Mutating a nanobody against a Nitrosopumilus output domain-containing protein

The target was a Nitrosopumilus output domain-containing protein from Nitrososphaerota.

Target sequence: MNLIQLQSSQSVSSNDSRAALVLSIEIVLMRKGGPQYHQVLARLERDYECKIFDCYEHPEFLKSVLQEVYPNDYQRIIDDLIVELDEMATQKEIAEFLNLLR

Starting nanobody, numbered sequentially along the chain: QVQLQESGGGLVQAGDSLRLSCAASGRTSSIKAMGWFRQAPGKEREFVAASSRSDVVTDSVKGRFTISRNNAKNTVYLQMNSLKPEDTAVYYCVALSYSPSGSPNPPRATVYWGQGTQVTVSS

Computed backbone of the complex, before any changes:
Amino acid sequence: MNLIQLQSSQSVSSNDSRAALVLSIEIVLMRKGGPQYHQVLARLERDYECKIFDCYEHPEFLKSVLQEVYPNDYQRIIDDLIVELDEMATQKEIAEFLNLLR
Amino acid sequence: QVQLQESGGGLVQAGDSLRLSCAASGRTSSIKAMGWFRQAPGKEREFVAASSRSDVVTDSVKGRFTISRNNAKNTVYLQMNSLKPEDTAVYYCVALSYSPSGSPNPPRATVYWGQGTQVTVSS
């Protein structure tokens, strides 16, 4: 492993991608409405003992809860998230996370 | 290339107000969103508020906290009213910056965090 690989990739990109995704998810969900946003938080805590910030490592938890709370709007939420992220949605780690939500 | 400077924290009594400021400097033209997270002792960091195309605050502070933004100064504000002891935390400013695709470099998103400002609310 060389110095460039140590500098460029693993800790900085993961933390930055996590914060970008969490901020964007929070914006999208709060924009749709506070009551359903709180259902998402409550179900994540109830079923998986996690917060949205923690779901970066477990996108399947977030997917499951979003499909329950927004059964008719799930795809629109994913589309809105892609719009909020804009060109960031094409970054490798963010794109991988989004693919797991699709 | 973005620096965030937080100010306005301190020790206050329950029921008091505080206004946090976070000024961004450096390459601020790429800032897409700004916001606030907080971390109470022994707890994980949690979202408080964000400003992008619209403004949102988390429900536990709705009606008490307001986020606003002065784009000319690249500054985001968190007005905190009716403070409670459970609002005690380190408050972190966050900025989401985006560098569009430049040849030959791919697009890059970067999140900048402030150093945090302590808010302590005594009963």
């Amino acid at each position: 492993m060389n110095l460039i690989q140590l500098q460029s990739s693993q800790s900085v990109s993961s933390n930055d991608s996590r914060a970008a995704l969490v901020l964007s998810i929070e914006i999208v969900l709060m924009r749709k409405g506070g009551p359903q946003y709180h259902q998402v938080l409550a179900r994540l805590e109830r079923d998986y003992e996690c917060k949205i910030f923690d779901c970066y490592e477990h996108p399947e938890f977030l997917k499951s809860v979003l499909q329950e709370v927004y059964p008719n709007d799930y795809q629109r939420i994913i589309d809105d998230l892609i719009v909020e992220l804009d060109e960031m949605a094409t970054q490798k780690e963010i794109a991988e996370f989004l693919n797991l939500l699709r | 290339q973005v620096q965030l400077q937080e100010s306005g924290g301190g020790l206050v009594q329950a029921g008091d107000s505080l206004r946090l400021s976070c000024a961004a400097s450096g390459r601020t033209s790429s800032i897409k969103a700004m916001g606030w997270f907080r971390q109470a002792p022994g707890k994980e960091r949690e979202f408080v508020a964000a400003s992008s195309r619209s403004d949102v605050v988390t429900d536990s502070v709705k009606g008490r906290f307001t986020i606003s933004r002065n784009n000319a100064k690249n500054t985001v504000y968190l007005q905190m009213n009716s403070l409670k002891p459970e609002d005690t935390a380190v408050y972190y400013c966050v900025a989401l910056s985006y560098s569009p695709s430049g040849s030959p470099n791919p697009p890059r998103a970067t999140v900048y965090w402030g150093q945090g400002t302590q808010v302590t609310v005594s009963s």

All structures and effects on binding described here were computed predictions rather than measurements.

The first candidate, Ser52→Asn in CDR2, was predicted to come out behind the starting design. The serine had hydrogen-bonded to the target's Glu84. Asparagine can also form hydrogen bonds, but its larger amide may have been harder to fit, although the modelled complex was too uncertain to confirm this. The starting design remained the baseline.

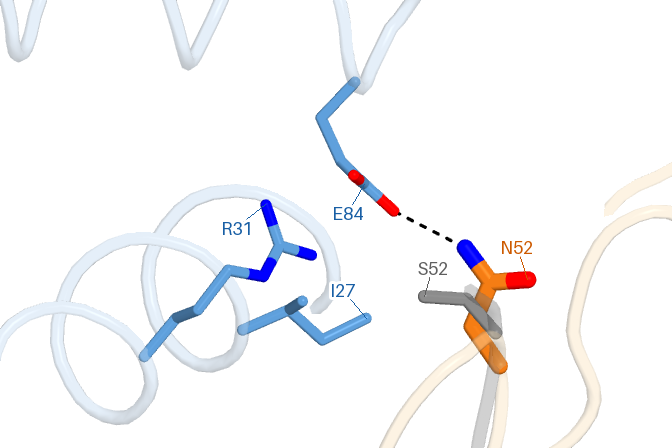
Ser52→Asn is shown near Ile27, Arg31 and Glu84, with the old side chain gray, the new one orange and the target's residues blue. The close-ups each come from a single predicted structure, whose polar contacts are dashed; a bond that most other predictions lack is treated as absent in the text.

When Ser52→Gly and Asp59→Glu were introduced together in CDR2, the predicted complex was weaker. Asp59 had rested against the target's Gly34 and His38 and hydrogen-bonded to the histidine. Glutamate kept the charge but extended it by a carbon, while glycine removed the hydroxyl that had bonded to the target's Glu84. No reliable binding geometry emerged, and neither mutation could be blamed individually. Both were dropped.

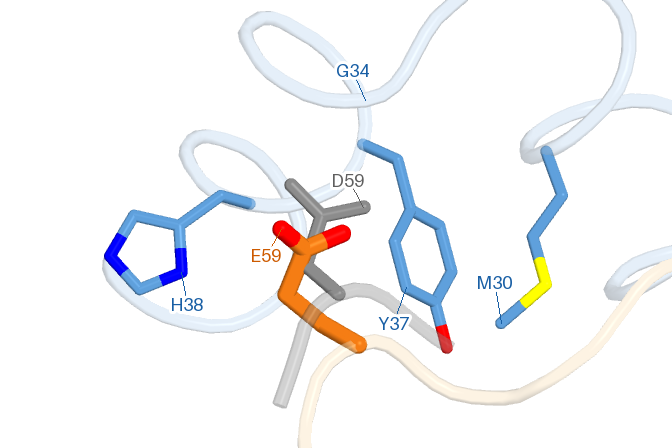
Asp59→Glu is shown with the target's Met30, Gly34, Tyr37 and His38.

With Ala50→Val in CDR2 and Tyr98→Asn in CDR3, the binder was expected to bind more tightly. Alanine had touched the target's Ile27, and valine reached Leu23 as well, plausibly covering more of a nonpolar helical surface. Tyrosine had hydrogen-bonded to the target's Glu87 and leaned on Met88, whereas asparagine only grazed Asp86 and Glu87. The binder's Ser52 and Ser54 also lost their hydrogen bonds, so the contacts explained the gain only partly. The pair became the baseline.

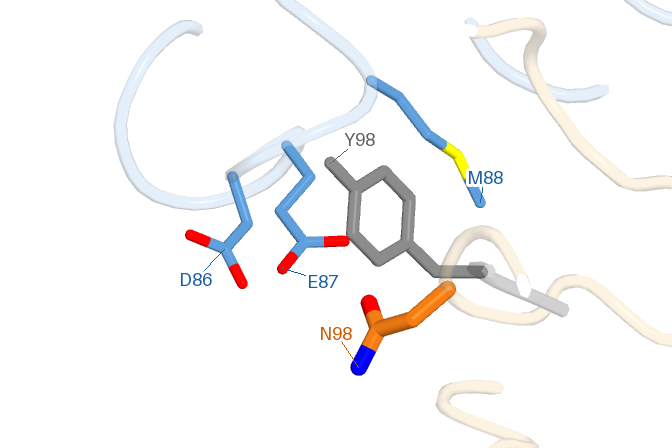
Tyr98→Asn is shown beside the target's Asp86, Glu87 and Met88.

Here Lys32→Arg in CDR1 and Arg108→Ser in CDR3 raised predicted binding. In the baseline, lysine had hydrogen-bonded to the backbone of the target's Glu84 and Leu85. Arginine, another good donor to backbone carbonyls, kept the first bond and lay against Leu85. Position 108 lost its bond to the target's Ser13. The whole binder shifted, bringing its framework Phe47 onto the target's Ile27 and Met30, so the benefit could not be traced to one residue. Both mutations were carried forward.

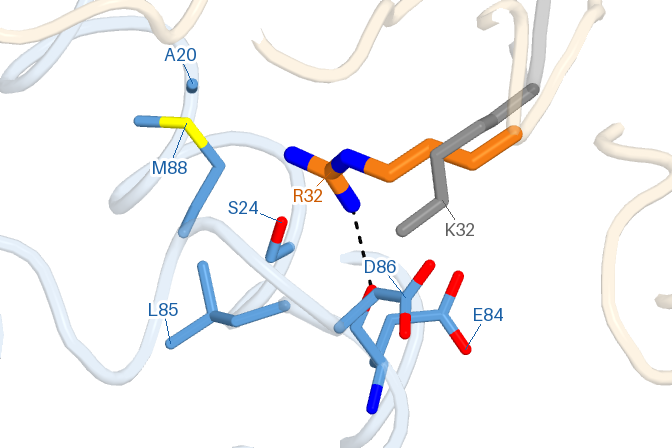
Lys32→Arg is shown among the target's Glu84, Leu85, Asp86 and Met88.

After Pro104→Ser and Ala109→Tyr, both in CDR3, the binder showed a large predicted loss in affinity relative to the baseline. Pro104 had no lasting contact with the target, and Ala109 had only brushed the target's Asp16. The candidate could not be placed reliably. Losing proline's rigidity or adding a bulky ring might have disturbed the loop, and the baseline stood.

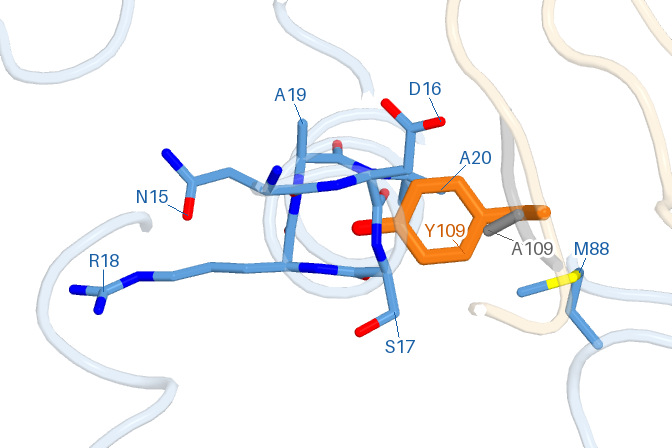
Ala109→Tyr is shown with the variant laid onto the earlier design's pose, near the target's Asp16, Ala19, Ala20 and Met88.

The candidate combining Arg32→Val in CDR1 with Pro104→Leu in CDR3 was predicted to fall far behind the baseline. Valine's short, nonpolar side chain could not reproduce arginine's hydrogen bond to the backbone of the target's Glu84. That was a plausible cause, but the placement was uncertain, and replacing the proline could have altered the loop from outside the interface. Neither mutation was kept.

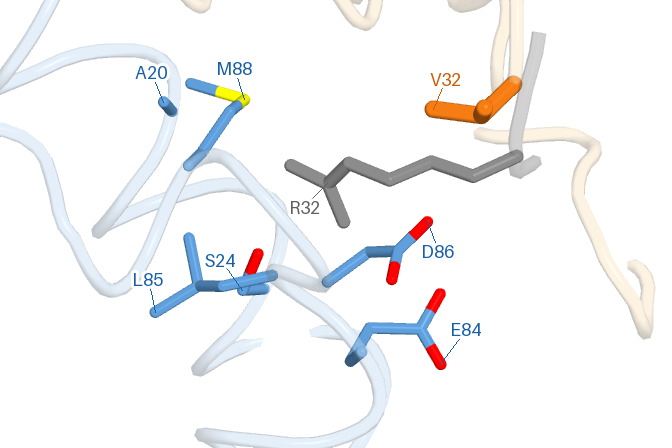
Arg32→Val is shown with the target's Glu84, Leu85, Asp86 and Met88.

When Ser54→Lys in CDR2 and Pro107→Leu in CDR3 were introduced, the modelled complex was much weaker. Ser54 had hydrogen-bonded to the target's Arg31, so lysine probably brought two positive charges close together. Pro107 had made no consistent target contact but may have shaped its loop. Without a dependable structure, these explanations stayed tentative, and the pair was discarded.

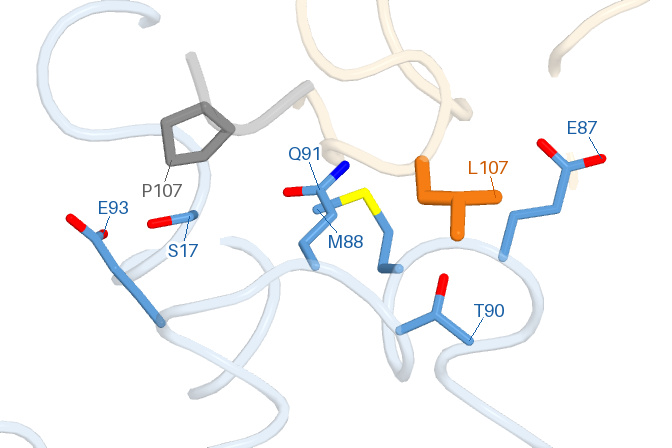
Pro107→Leu is shown with the variant laid onto the earlier design's pose, near the target's Glu87, Met88, Thr90 and Gln91.

With Arg32→Ser in CDR1 and Pro107→Lys in CDR3, the binder was expected to bind far less tightly, and again no clear arrangement emerged. Serine was polar but probably too short to reach the target's Glu84 backbone as arginine had. Like the valine candidate, however, this one also lost a loop proline, so the cost of replacing Arg32 was not isolated. The baseline was unchanged.

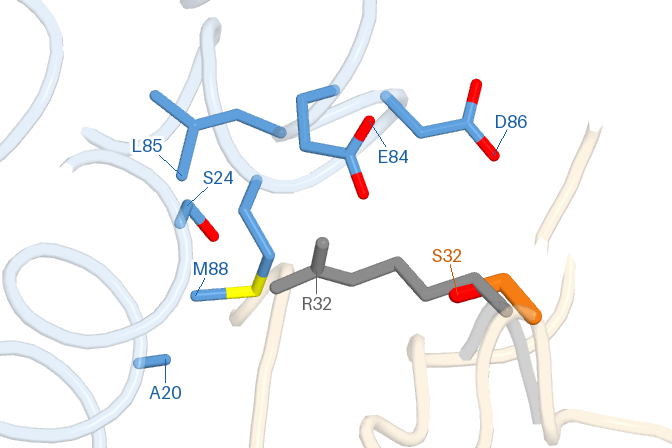
Arg32→Ser is shown with the variant laid onto the earlier design's pose, beside the target's Glu84, Leu85 and Asp86.

Here Ser52→Gly, alone in CDR2, raised predicted binding greatly. The serine had been hydrogen-bonding to the target's Arg31 and Glu84, while glycine merely skimmed Ile27. Yet the binder settled differently: its framework Phe37 gained the target's Ala19 and Phe53, and its Phe47 moved from Ile27 and Met30 to Val22. Removing the side chain may have allowed a better overall fit, worth more than the lost bonds. The same mutation had fared poorly alongside Asp59→Glu on the starting design, suggesting that its partner or the background mattered. This candidate became the baseline.

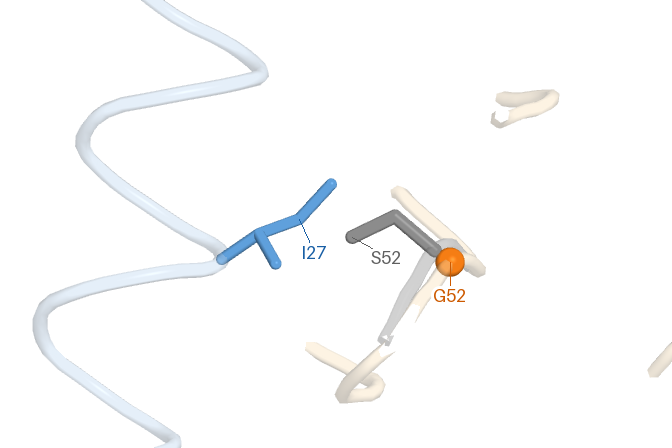
Ser52→Gly is shown with the old binder laid onto the new pose, next to the target's Ile27.

After Arg53→Asn in CDR2 and Ser108→Ile in CDR3, predicted affinity fell far below that of the baseline. Arg53 had formed a salt bridge with the target's Glu84 while lying against the like-charged Arg31. Neutral asparagine could not supply that bridge, and isoleucine put a nonpolar group where serine had lightly met the target's Gln91. Either could have contributed, as the complex was poorly defined. Both were dropped.

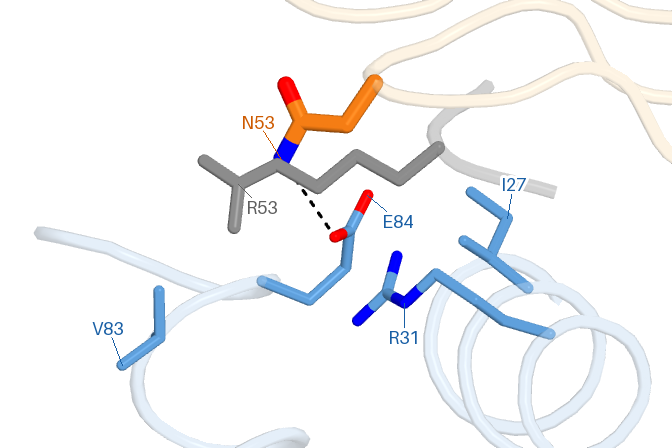
Arg53→Asn is shown with the target's Ile27, Arg31, Val83 and Glu84.

The candidate with Gly52→His and Arg53→Tyr in CDR2 was predicted to come out well behind the baseline. Histidine pressed against the target's Ile27, but tyrosine held no stable contact, forfeiting the salt bridge from position 53. The binder's Arg32 picked up a bridge to the target's Glu84, while its Ser54 lost contacts with Ile27 and Met30. Two rings may have pushed this loop out of place, and neither was retained.

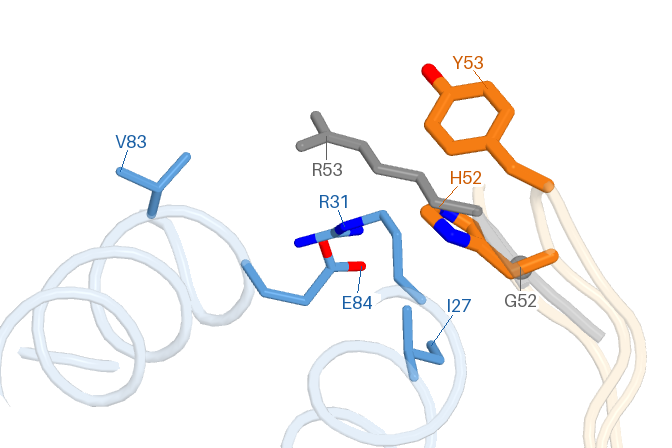
Gly52→His and Arg53→Tyr are shown near the target's Ile27, Arg31, Val83 and Glu84.

When Arg32→Tyr in CDR1 and Asp55→Thr in CDR2 were introduced, the predicted complex was much weaker and had no trustworthy geometry. Arg32 had by now been bonding to the backbone of the target's Glu84 and Leu85 and touching Asp86, whereas Asp55 had only glanced off the target's Met30. Losing arginine's charge and multiple donors seemed the likelier cause, though the pairing left that unproven. The baseline stayed.

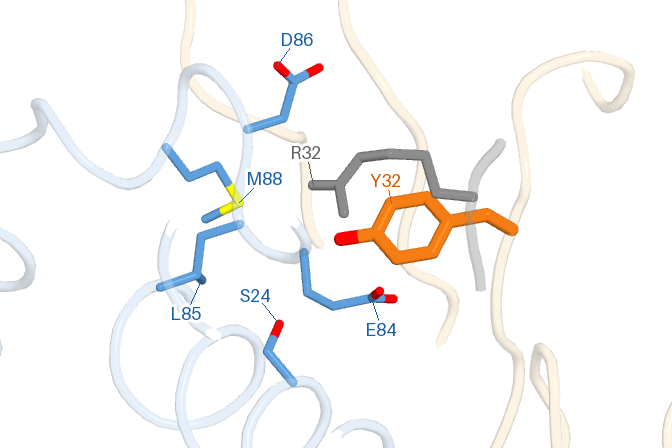
Arg32→Tyr is shown beside the target's Glu84, Leu85, Asp86 and Met88.

With Ser97→Arg and Ser99→Thr in CDR3, the binder was expected to bind much less tightly. Ser97 had been marginally in contact with the target's Met88, and arginine found no steady partner. Ser99 had hydrogen-bonded to the target's Glu87 through both backbone and side chain, but threonine only brushed Asp86 and Glu87. Its extra methyl, or the nearby arginine, may have distorted the loop despite the preserved hydroxyl. Both were set aside.

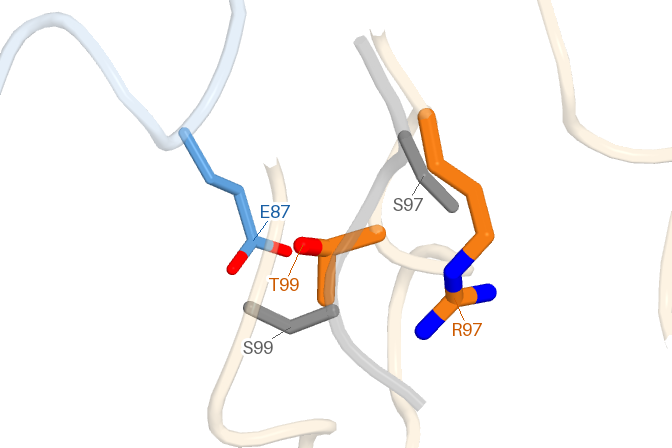
Ser97→Arg and Ser99→Thr are shown with the target's Glu87.

Here Ser54→Ala in CDR2 and Ala109→Gly in CDR3 raised predicted binding. Alanine gave up serine's hydrogen bond to the backbone of the target's Ile27 but nestled against Ile27, Met30 and Arg31, a patch with plenty of nonpolar surface for a methyl group. Ala109 had scarcely reached the target's Asp16 and Gln91, whereas the glycine backbone hydrogen-bonded to Glu87 and Gln91. The binder's Pro107 also came to rest on Glu87, suggesting a closer approach by the loop. The pair shared the credit and became the baseline.

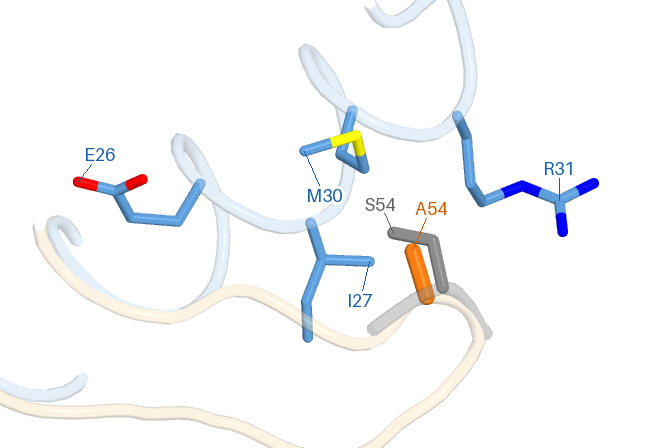
Ser54→Ala is shown against the target's Glu26, Ile27, Met30 and Arg31.

After Asn98→Arg in CDR3, the binder showed a predicted loss in affinity. Asparagine had been hydrogen-bonding to the target's Asp86 and lying against Glu87. Arginine looked complementary to these acids but made only faint contact with them. The binder's Pro107 also left Glu87, and its Ser108 and Gly109 lost their backbone bonds to Gln91. Fit apparently mattered more than charge at this position, and asparagine stayed.

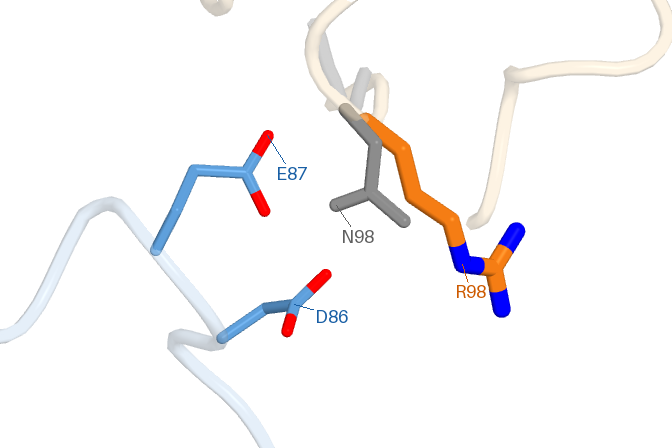
Asn98→Arg is shown next to the target's Asp86 and Glu87.

The candidate carrying Val111→Pro in CDR3 was predicted to trail the baseline by a wide margin. Valine had touched the target's Asp16 and Met88, and proline kept only Asp16. The binder's Pro107 and Ser108 found new contacts, but its Leu96 left the target's Ala20, its Ala54 left Ile27, and its Arg32 lost the bond to Leu85. Proline's constrained backbone probably reshaped the loop, with effects across the interface. Valine was retained.

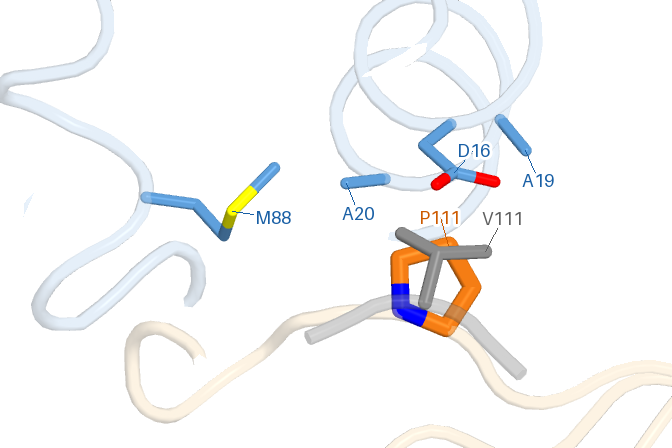
Val111→Pro is shown among the target's Asp16, Ala19, Ala20 and Met88.

When Ser99→Ala and Gly109→Arg were introduced in CDR3, predicted binding was essentially no different. Alanine lost the side-chain bond to the target's Glu87 but kept the backbone one, suggesting that the hydroxyl was dispensable in this setting. Arginine lost glycine's bonds to Glu87 and Gln91 and made no lasting contact. The binder's Thr110 may have compensated by touching the target's Met88 and bonding to Gln91. The baseline was kept.

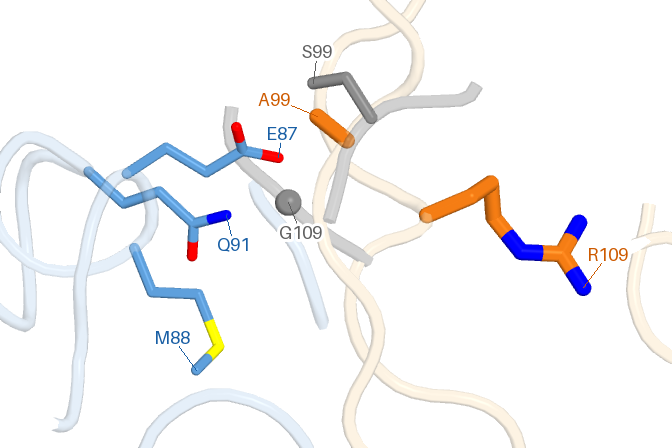
Ser99→Ala and Gly109→Arg are shown with the target's Glu87, Met88 and Gln91.

With Arg53→His in CDR2 and Gly109→Asp in CDR3, the binder was expected to bind less tightly. Histidine hydrogen-bonded to the target's Arg31 and Glu84, but the salt bridge was gone. Aspartate lost glycine's backbone bonds and placed a negative charge near an acidic stretch of the target, and the binder's Asn98 let go of Asp86 and Glu87. Either change in charge could have been costly, and neither mutation was kept.

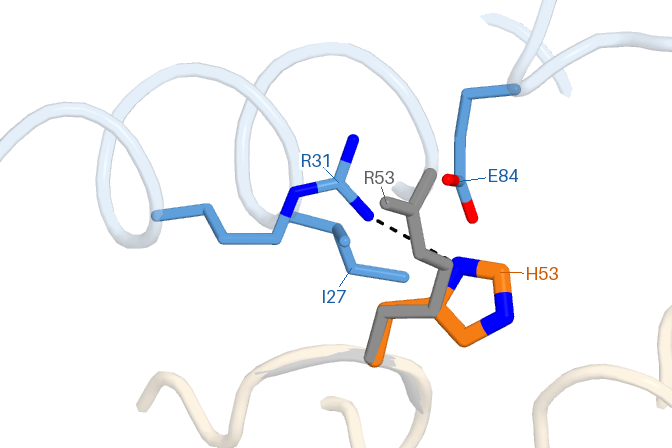
Arg53→His is shown with the target's Ile27, Arg31 and Glu84.

Here Val56→Ile in CDR2 lowered predicted binding sharply. Valine had fitted against the target's Glu26, Met30 and Tyr37. Isoleucine, just one carbon larger, kept Met30 and reached Ile27 but lost the other two, and the binder's Pro107 came away from the target's Glu87. The site appeared to have little spare room, so valine stayed.

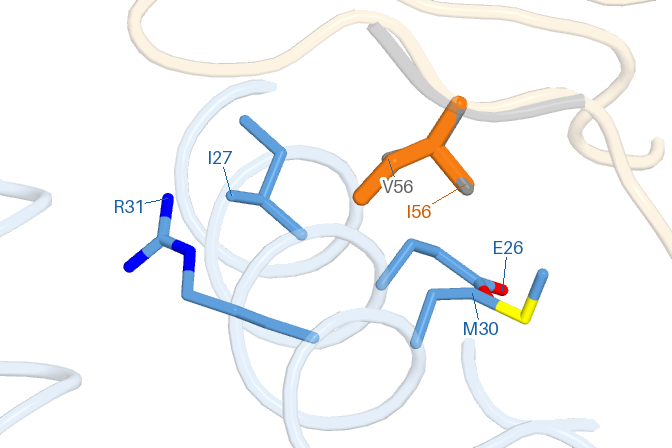
Val56→Ile is shown with the old binder laid onto the new pose, near the target's Glu26, Ile27, Met30 and Arg31.

The best design overall was the baseline established by Ser54→Ala and Ala109→Gly, which also carried Lys32→Arg, Ala50→Val, Ser52→Gly, Tyr98→Asn and Arg108→Ser. It was predicted to bind far better than the starting nanobody, with a confidently modelled interface.

Final sequence: QVQLQESGGGLVQAGDSLRLSCAASGRTSSIRAMGWFRQAPGKEREFVAVSGRADVVTDSVKGRFTISRNNAKNTVYLQMNSLKPEDTAVYYCVALSNSPSGSPNPPSGTVYWGQGTQVTVSS

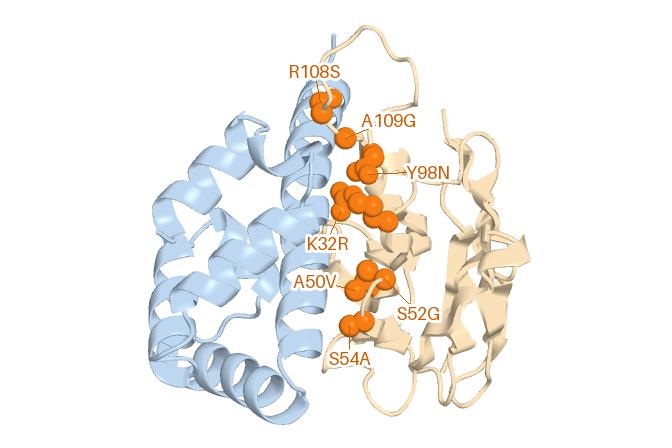
The whole final complex is shown with the target pale blue, the binder pale orange and the side chains that differ from the start as orange spheres.

Taken together, the predictions favored a binder that covered the target's helical surface from Ala19 to Met30 with well-fitted nonpolar side chains. The binder's Phe37, Phe47, Val50, Val94 and Leu96 gathered around the target's Leu23, and its Trp113 covered Ala19, although of these only position 50 was varied. In CDR2, the predictions preferred small residues near the target's Ile27 and Met30: glycine at 52, alanine at 54 and valine at 56.

Along the target's stretch from Glu84 to Gln91, the predictions favored precisely placed polar groups. The binder's Arg32 bonded to the backbone of Glu84 and Leu85, and its Arg53 formed a salt bridge with Glu84. Every candidate replacing either arginine did worse, though each carried a second mutation. In CDR3, the favored arrangement had asparagine at 98 for the target's Asp86, serine or possibly alanine at 99 for Glu87, serine at 108 and glycine at 109 with their backbones bonded to Gln91, and valine at 111 against Met88.

The clearest things to avoid, on these predictions, were extra bulk at binder positions 52 and 56, arginine at 98 and proline at 111. Replacing Pro104 or Pro107 also looked risky, on evidence from paired mutations only. In general, a close fit counted for more than an added charge or any single hydrogen bond.